# Fitting a nanobody to a DUF3244 protein

Our target was a DUF3244 domain-containing protein from Flavobacteriaceae. The site was a patch of loops, strands and helix, where aromatic and aliphatic side chains lay beside acidic ones. Every structure and outcome here came from a model's prediction, not from an experiment.

The target: MKFIVLLISLVTLLSCSRATEIIIDQALPGFKTLDIGIKNNTNTKFLRTEIVTSNGNLVFQQIEPNSYSNFYEISAIYSEVEITVQTANGYYSFLPSSYGEDTKVTQGNYYFEVSIEIPGNNLVVTRKSF

The starting nanobody: ELQLVESGGGLVQAGGSLTVSCAASGRPISELAAGWSRQAPGKERELVAGIYSDGITEYADSVKGRFTISRDNAKNTLYLQMNSLKPEDTAMYYCAARVVGIAGGEPTNPVVYWGQGTQVTVSG

This is the structural model for those sequences.
Amino acid sequence: MKFIVLLISLVTLLSCSRATEIIIDQALPGFKTLDIGIKNNTNTKFLRTEIVTSNGNLVFQQIEPNSYSNFYEISAIYSEVEITVQTANGYYSFLPSSYGEDTKVTQGNYYFEVSIEIPGNNLVVTRKSF
Amino acid sequence: ELQLVESGGGLVQAGGSLTVSCAASGRPISELAAGWSRQAPGKERELVAGIYSDGITEYADSVKGRFTISRDNAKNTLYLQMNSLKPEDTAMYYCAARVVGIAGGEPTNPVVYWGQGTQVTVSG
């Protein structure tokens, strides 16, 4: 009986010794969920990538070839965004064809898939959901 | 993996002030949507305040004008400053953050990480 009580206490202490409880898919009430990242769809490392937003730029550190960036959890973004990429070979950009508040997005899980258009310094950008 | 540790809870008299803190490790809190929820005895957990990575904040109506959420990105720490406290603010206060992970080379659905909570008790 003492050994059973000691084991139960040890298990509960080990569970509590982690400082974080993980609850998958539990929404925070009243808190919107908009997640934005970059997919480097090239064989070239992105040294620095920026997305221009109305509230400032999202800056992404190095993004390995054919890999995803970290994701930002933001309040809003437009359907089309300005994106810039620095590589060892130069600077590349994507400019949106138009801006409009009726294209504003406030929820969803998205990434911008980015390819480099050759020749020149343009990017090909497609927004994808996941 | 992301870990969240709350601190700074305690007993305070009505009308008083208290700041609770949430130290994050494993991920930069500047990238995340993070916030505070609370659970009073016999009640459901409710969102108190949230902050997005772009600095936009949201508050429950019951705390607007009294509570302020902030973060210090250099310390990787989230704060909740609580002023003009009422007995109704008595609750366990939880820090939470949303994270998109990468599994098998693909982004996952976001998950919410929770801290263990810190007790705030408002007397009077």
């Amino acid at each position: 009986m003492k050994f059973i009580v000691l084991l139960i206490s040890l298990v509960t202490l080990l569970s509590c010794s982690r400082a974080t409880e993980i609850i998958i898919d539990q929404a925070l009430p009243g808190f919107k969920t908009l997640d934005i990242g970059i997919k480097n769809n090239t064989n070239t490392k992105f040294l620095r990538t920026e997305i221009v937003t109305s509230n400032g730029n999202l800056v992404f550190q190095q993004i390995e070839p054919n890999s995803y960036s970290n994701f930002y959890e933001i309040s809003a973004i437009y359907s089309e965004v300005e994106i810039t990429v620095q590589t060892a070979n130069g600077y590349y950009s994507f400019l949106p064809s138009s801006y409009g508040e009726d294209t504003k997005v406030t929820q969803g899980n998205y990434y911008f898939e980015v390819s480099i258009e050759i020749p020149g310094n343009n990017l090909v950008v497609t927004r994808k959901s996941f | 993996e992301l870990q969240l540790v709350e601190s700074g809870g305690g007993l305070v008299q009505a009308g008083g002030s208290l700041t609770v803190s949430c130290a994050a490790s494993g991920r930069p809190i500047s990238e995340l949507a993070a916030g505070w929820s609370r659970q009073a005895p016999g009640k459901e957990r409710e969102l108190v305040a949230g902050i997005y990575s772009d600095g936009i904040t949201e508050y429950a109506d019951s705390v607007k004008g009294r509570f302020t959420i902030s973060r210090d990105n250099a310390k990787n720490t989230l704060y909740l400053q609580m002023n003009s406290l009422k007995p109704e603010d008595t609750a366990m206060y939880y820090c939470a953050a949303r994270v998109v992970g990468i599994a098998g080379g693909e982004p996952t659905n976001p998950v919410v990480y929770w801290g263990q909570g810190t007790q705030v008790t408002v007397s009077g």

We number residues sequentially along each chain, without an antibody scheme. Each mutant was made from, and compared with, the best design so far, which we call the parent.

## 1. D54M/R98I/N109P

In the binder's CDR2, D54 hydrogen-bonded to target N55 and S75. In CDR3, R98 formed salt bridges with target D35 and E73, while N109 grazed target D25.

With these mutations introduced, binding was predicted to improve, and the mutant became the parent. The pose shifted: M54 met target L58, Y72 and I74, I98 met target I24 and T33, and P109 made only glancing contacts. Binder S37 gained a hydrogen bond to the backbone of target A27. Nonpolar packing may have helped, but this mutant could not apportion the credit.

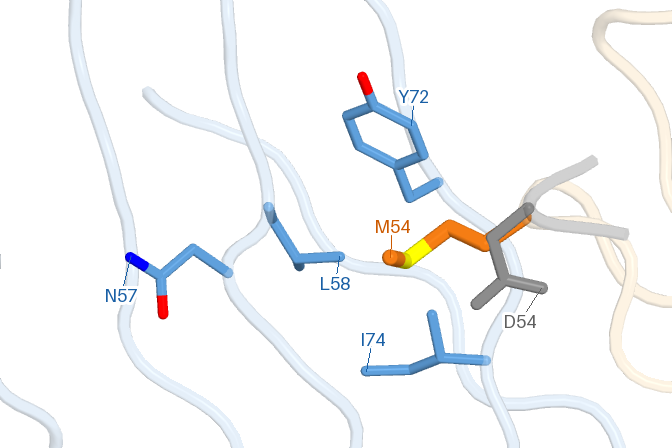
D54M near target N57, L58, Y72 and I74, with the old binder laid onto the new pose (old side chain gray, new orange, target blue). Throughout, dashed lines are the polar contacts of just the one model drawn; a bond that most other predictions lack is treated as absent in the text.

## 2. G50T/Y52F

In CDR2, G50 brushed target F31, while Y52 lay against target F31, E73, I74 and S75 and hydrogen-bonded to the backbone of K32.

This mutant's affinity was estimated to be lower than the parent's. Both new side chains touched target F31, but the bond to K32 was gone. Phenylalanine's lack of a hydroxyl is a plausible cause, though threonine may have contributed.

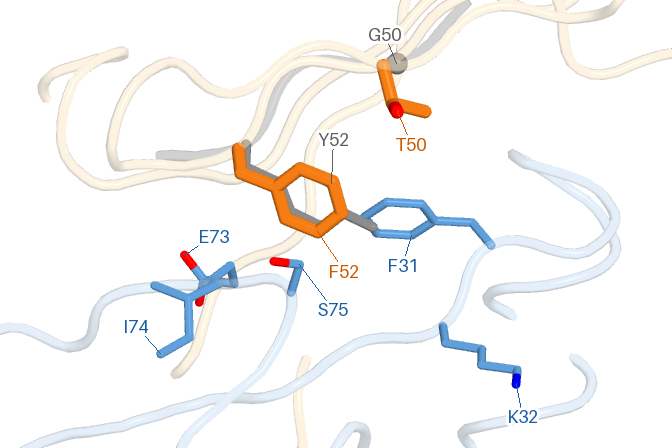
G50T/Y52F beside target F31, K32, E73, I74 and S75.

## 3. A96M/P110L

In CDR3, A96 rested on target L28, and P110 on target T20 and N109.

Following these mutations, the modelled complex showed severely impaired binding. No reliable pose emerged, so we had no new contacts to read. Methionine may have crowded L28, or losing proline may have loosened the loop.

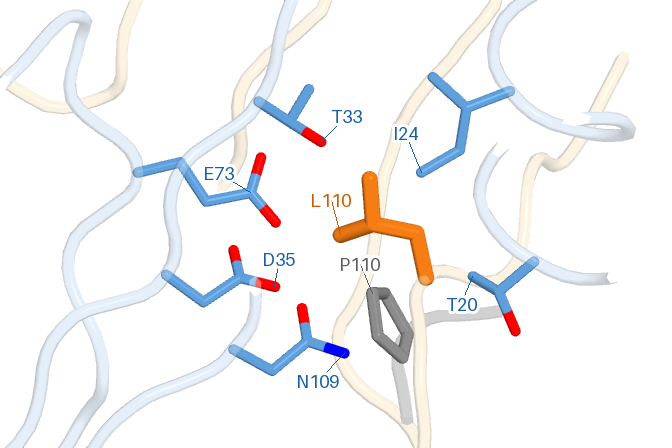
P110L laid onto the parent's pose, near target T20, I24, D35 and N109.

## 4. A33Y/E106V

A33, in CDR1, touched target E73, and E106, in CDR3, hydrogen-bonded to target Y68.

With this pair in the binder, binding was expected to weaken greatly. The complex could not be modelled with confidence. Perhaps tyrosine was too large for alanine's space, but neither mutation was tested alone.

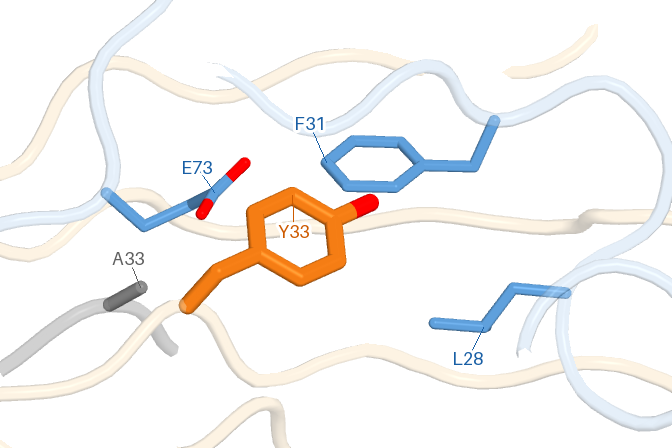
A33Y with target L28, F31 and E73.

## 5. V100P

V100, in CDR3, lay against target D35, F71 and F130.

The mutant's estimated affinity was higher than the parent's, so we carried it forward. P100 kept only the F71 contact, while binder P110 now reached target D35. Why would a residue touching less do better? Proline restricts the backbone, and it may have held CDR3 in a shape suited to the site.

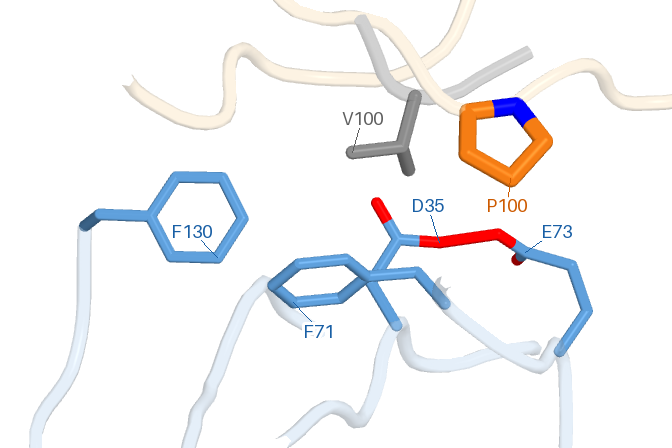
V100P among target D35, F71, E73 and F130.

## 6. I98R

This mutation restored the original arginine in CDR3, where I98 touched target I24, T33 and E73.

Following I98R, predicted binding was badly impaired. The salt bridges to target D35 and E73 returned, but the I24 contact disappeared, as did binder V112's packing against target I23. Salt bridges must repay the cost of stripping water from their charges, and here nonpolar packing was apparently worth more.

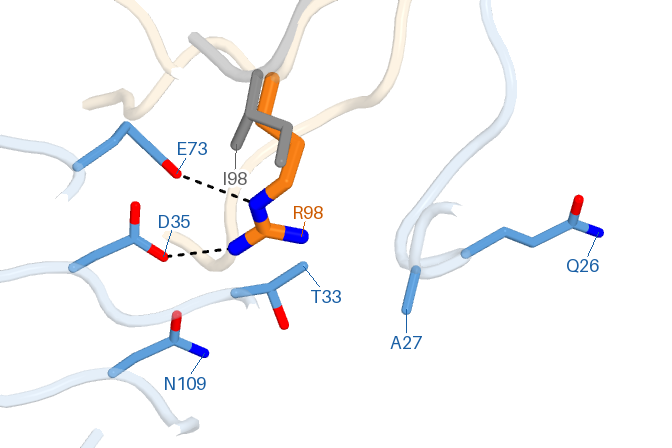
I98R near target T33, D35 and E73, with the old binder laid onto the new pose.

## 7. G50L/A96R/G105I

G50 in CDR2 and G105 in CDR3 only skimmed target F31 and Y68, respectively, while binder A96 sat against target L28.

Once all three were introduced, binding was predicted to weaken sharply, and no trustworthy pose remained. Each mutation enlarged a very small residue, so crowding was plausible, although we could not say where.

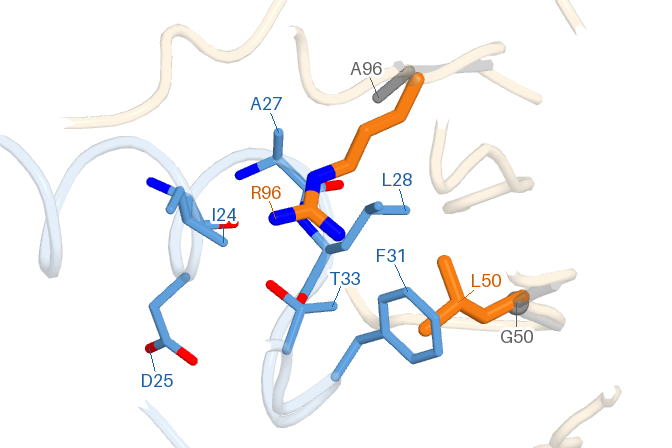
G50L/A96R laid onto the parent's pose, near target I24, A27, L28 and F31.

## 8. P100H

In the parent's CDR3, P100 rested against target F71.

The mutant's affinity was estimated to be far below the parent's. Histidine kept the F71 contact and even added hydrogen bonds to target D35 and E73, so the contacts alone did not explain the drop. Losing proline's restraint while adding polar bulk may have outweighed those bonds.

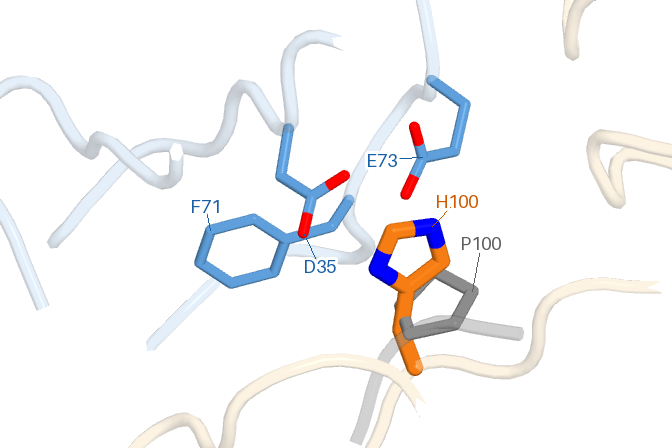
P100H beside target D35, F71 and E73.

## 9. A96K

Here A96, which touched target L28 from the base of CDR3, changed on its own.

Following A96K, the computed complex showed much poorer binding, with no dependable pose. A long, charged side chain probably fitted badly against that leucine. Limited room would also account for the earlier mutants carrying methionine or arginine here.

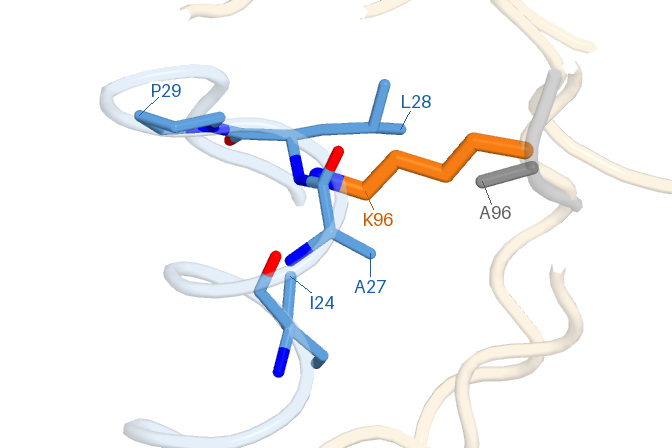
A96K laid onto the parent's pose, near target I24, A27, L28 and P29.

## 10. M54D

This mutation returned aspartate to CDR2, where M54 now touched target N55 and L58.

With M54D introduced, binding was expected to stay about the same, and the parent was kept. D54 touched target I74 and made a backbone hydrogen bond to N55, while binder E106 lost its hold on target Y68. Methionine thus seemed to have been contributing little.

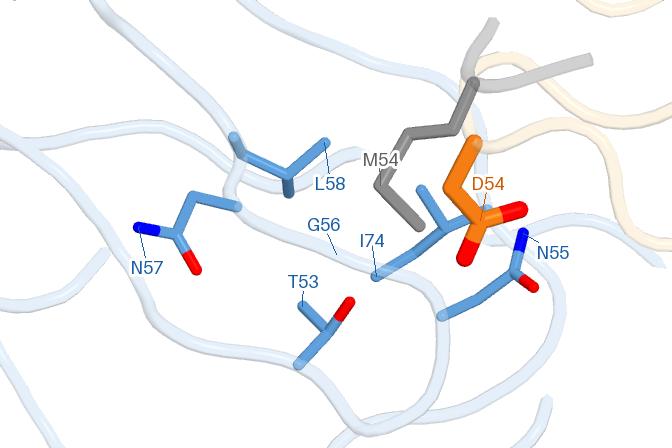
M54D near target N55, L58 and I74.

## 11. M54Y/E106R

Again we began with M54 against target N55 and L58, and with CDR3's E106 hydrogen-bonded to target Y68.

This mutant's affinity was estimated to exceed the parent's, and it became the new parent. Y54 lay along target E73, I74 and S75, whereas R106 scarcely reached Y68. The broad ring covering that loop seemed the likelier source of the gain, though the pair alone could not establish it.

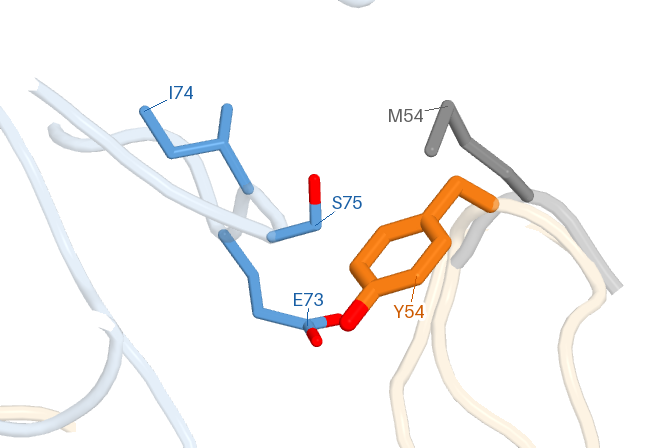
M54Y beside target E73, I74 and S75, with the old binder laid onto the new pose.

## 12. G35V/Y52W

G35, in CDR1, lightly touched target L28. Y52, in CDR2, contacted target F31, T33 and E73 and still bonded to the backbone of K32.

Following these mutations, modelled binding was greatly impaired, and the pose became uncertain. Tryptophan is bulkier than tyrosine and, like phenylalanine, lacks its hydroxyl, but crowding by valine could equally have been responsible.

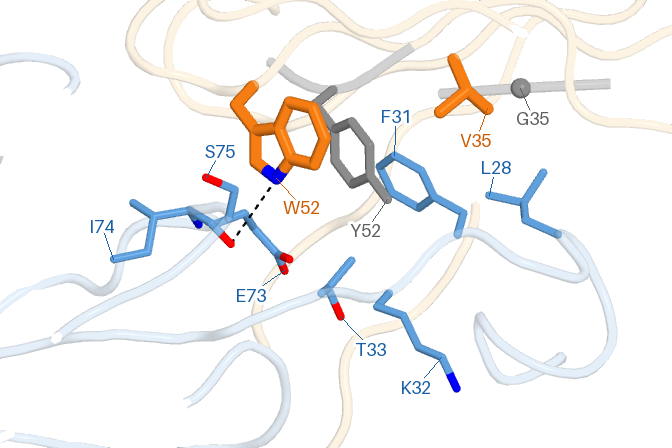
G35V/Y52W with target L28, F31, K32, T33 and E73.

## 13. Y54D/A103R

Y54, in CDR2, covered target E73, I74 and S75, and A103, in CDR3, touched target S69.

With both mutations in place, binding was predicted to weaken. D54 touched target L58 and I74, R103 found no stable partner, and binder P107 and P109 lost target Y68 and T20, respectively. Reduced packing in either loop could have been the cause.

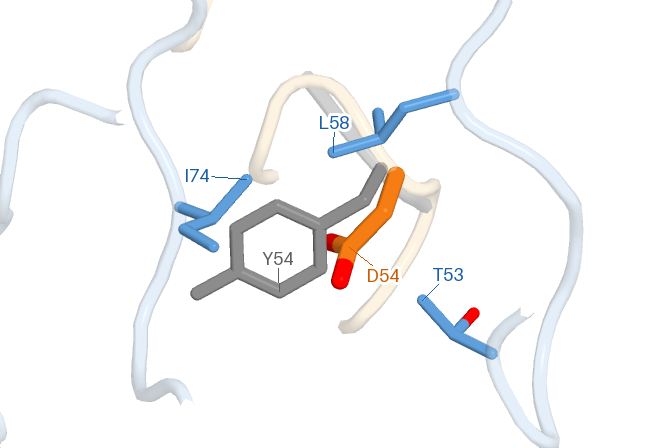
Y54D near target T53, L58 and I74, with the old binder laid onto the new pose.

## 14. P100H

Histidine again replaced the CDR3 proline that touched target F71, now in the parent carrying Y54 and R106.

The estimated affinity was much lower than the parent's. H100 touched target D35 and F71, this time without hydrogen bonds. Seeing the same penalty in two backgrounds suggested a local problem, perhaps the shape of the loop.

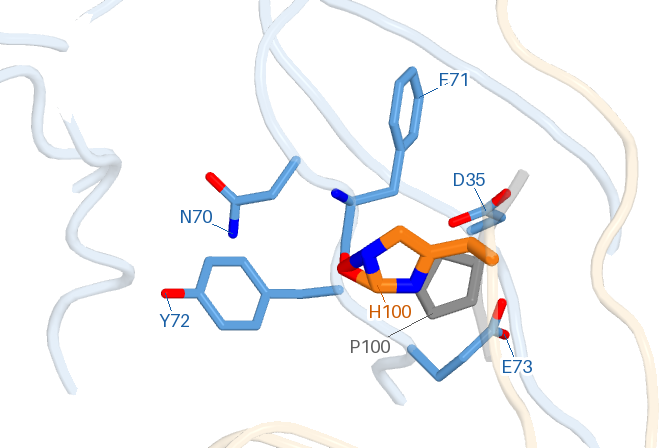
P100H near target D35, F71 and E73, with the old binder laid onto the new pose.

## 15. Y54D

This time Y54, lying along target E73, I74 and S75, was replaced alone.

Following Y54D, the complex showed a large loss of predicted binding. D54 again touched target L58 and I74, and binder P107 lost target Y68. This isolated tyrosine's value, which probably came from its wider coverage of the loop. The contacts did not explain why the loss had been milder alongside A103R.

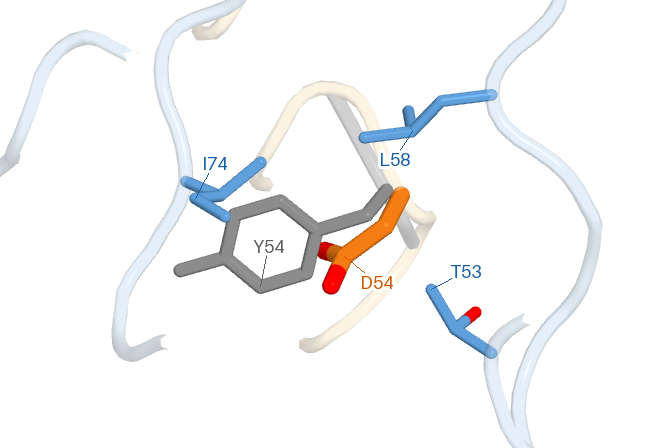
Y54D beside target T53, L58 and I74, with the old binder laid onto the new pose.

## 16. P100L

Leucine replaced P100, the CDR3 residue resting on target F71.

With leucine introduced, binding was expected to weaken steeply, and the parent stayed. L100 reached target D35, F71 and F130, just as valine had. Nonpolar contact was apparently not enough: proline outdid valine, leucine and histidine, plausibly because it was both compact and rigid.

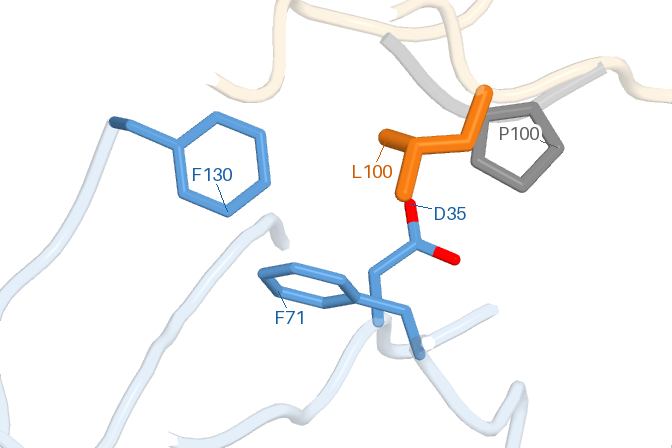
P100L near target D35, F71 and F130, with the old binder laid onto the new pose.

## What this target wanted

The best design was mutant 11, which differed from the start by D54Y/R98I/V100P/E106R/N109P. It was predicted to bind far better than the starting nanobody, with a confidently modelled interface.

Its sequence: ELQLVESGGGLVQAGGSLTVSCAASGRPISELAAGWSRQAPGKERELVAGIYSYGITEYADSVKGRFTISRDNAKNTLYLQMNSLKPEDTAMYYCAAIVPGIAGGRPTPPVVYWGQGTQVTVSG

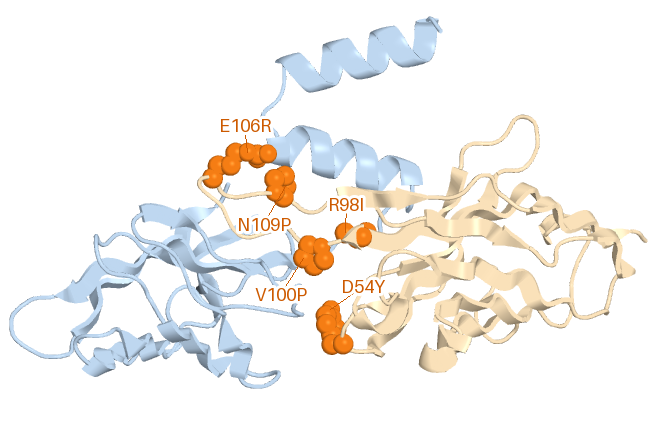
The final complex, with the target pale blue, the binder pale orange and side chains that differ from the start as orange spheres.

In CDR2, the predictions favored tyrosines: Y54 along target E73 to S75 and, on less direct evidence, Y52 against target F31, bonded to the K32 backbone. In CDR3, they favored small A96 against target L28, nonpolar I98 against target I24 and F31, and proline at 100 against target F71. Binder P107, P109, P110 and V112, with framework L47 and W114, extended this largely nonpolar interface, although none was tested alone.

The predictions argued against long or charged side chains at binder position 96, arginine at 98, histidine or leucine at 100, and trading Y54 for aspartate. Overall, they favored snug packing and a proline-rich CDR3 over extra salt bridges or hydrogen bonds to the target's acidic D35 and E73.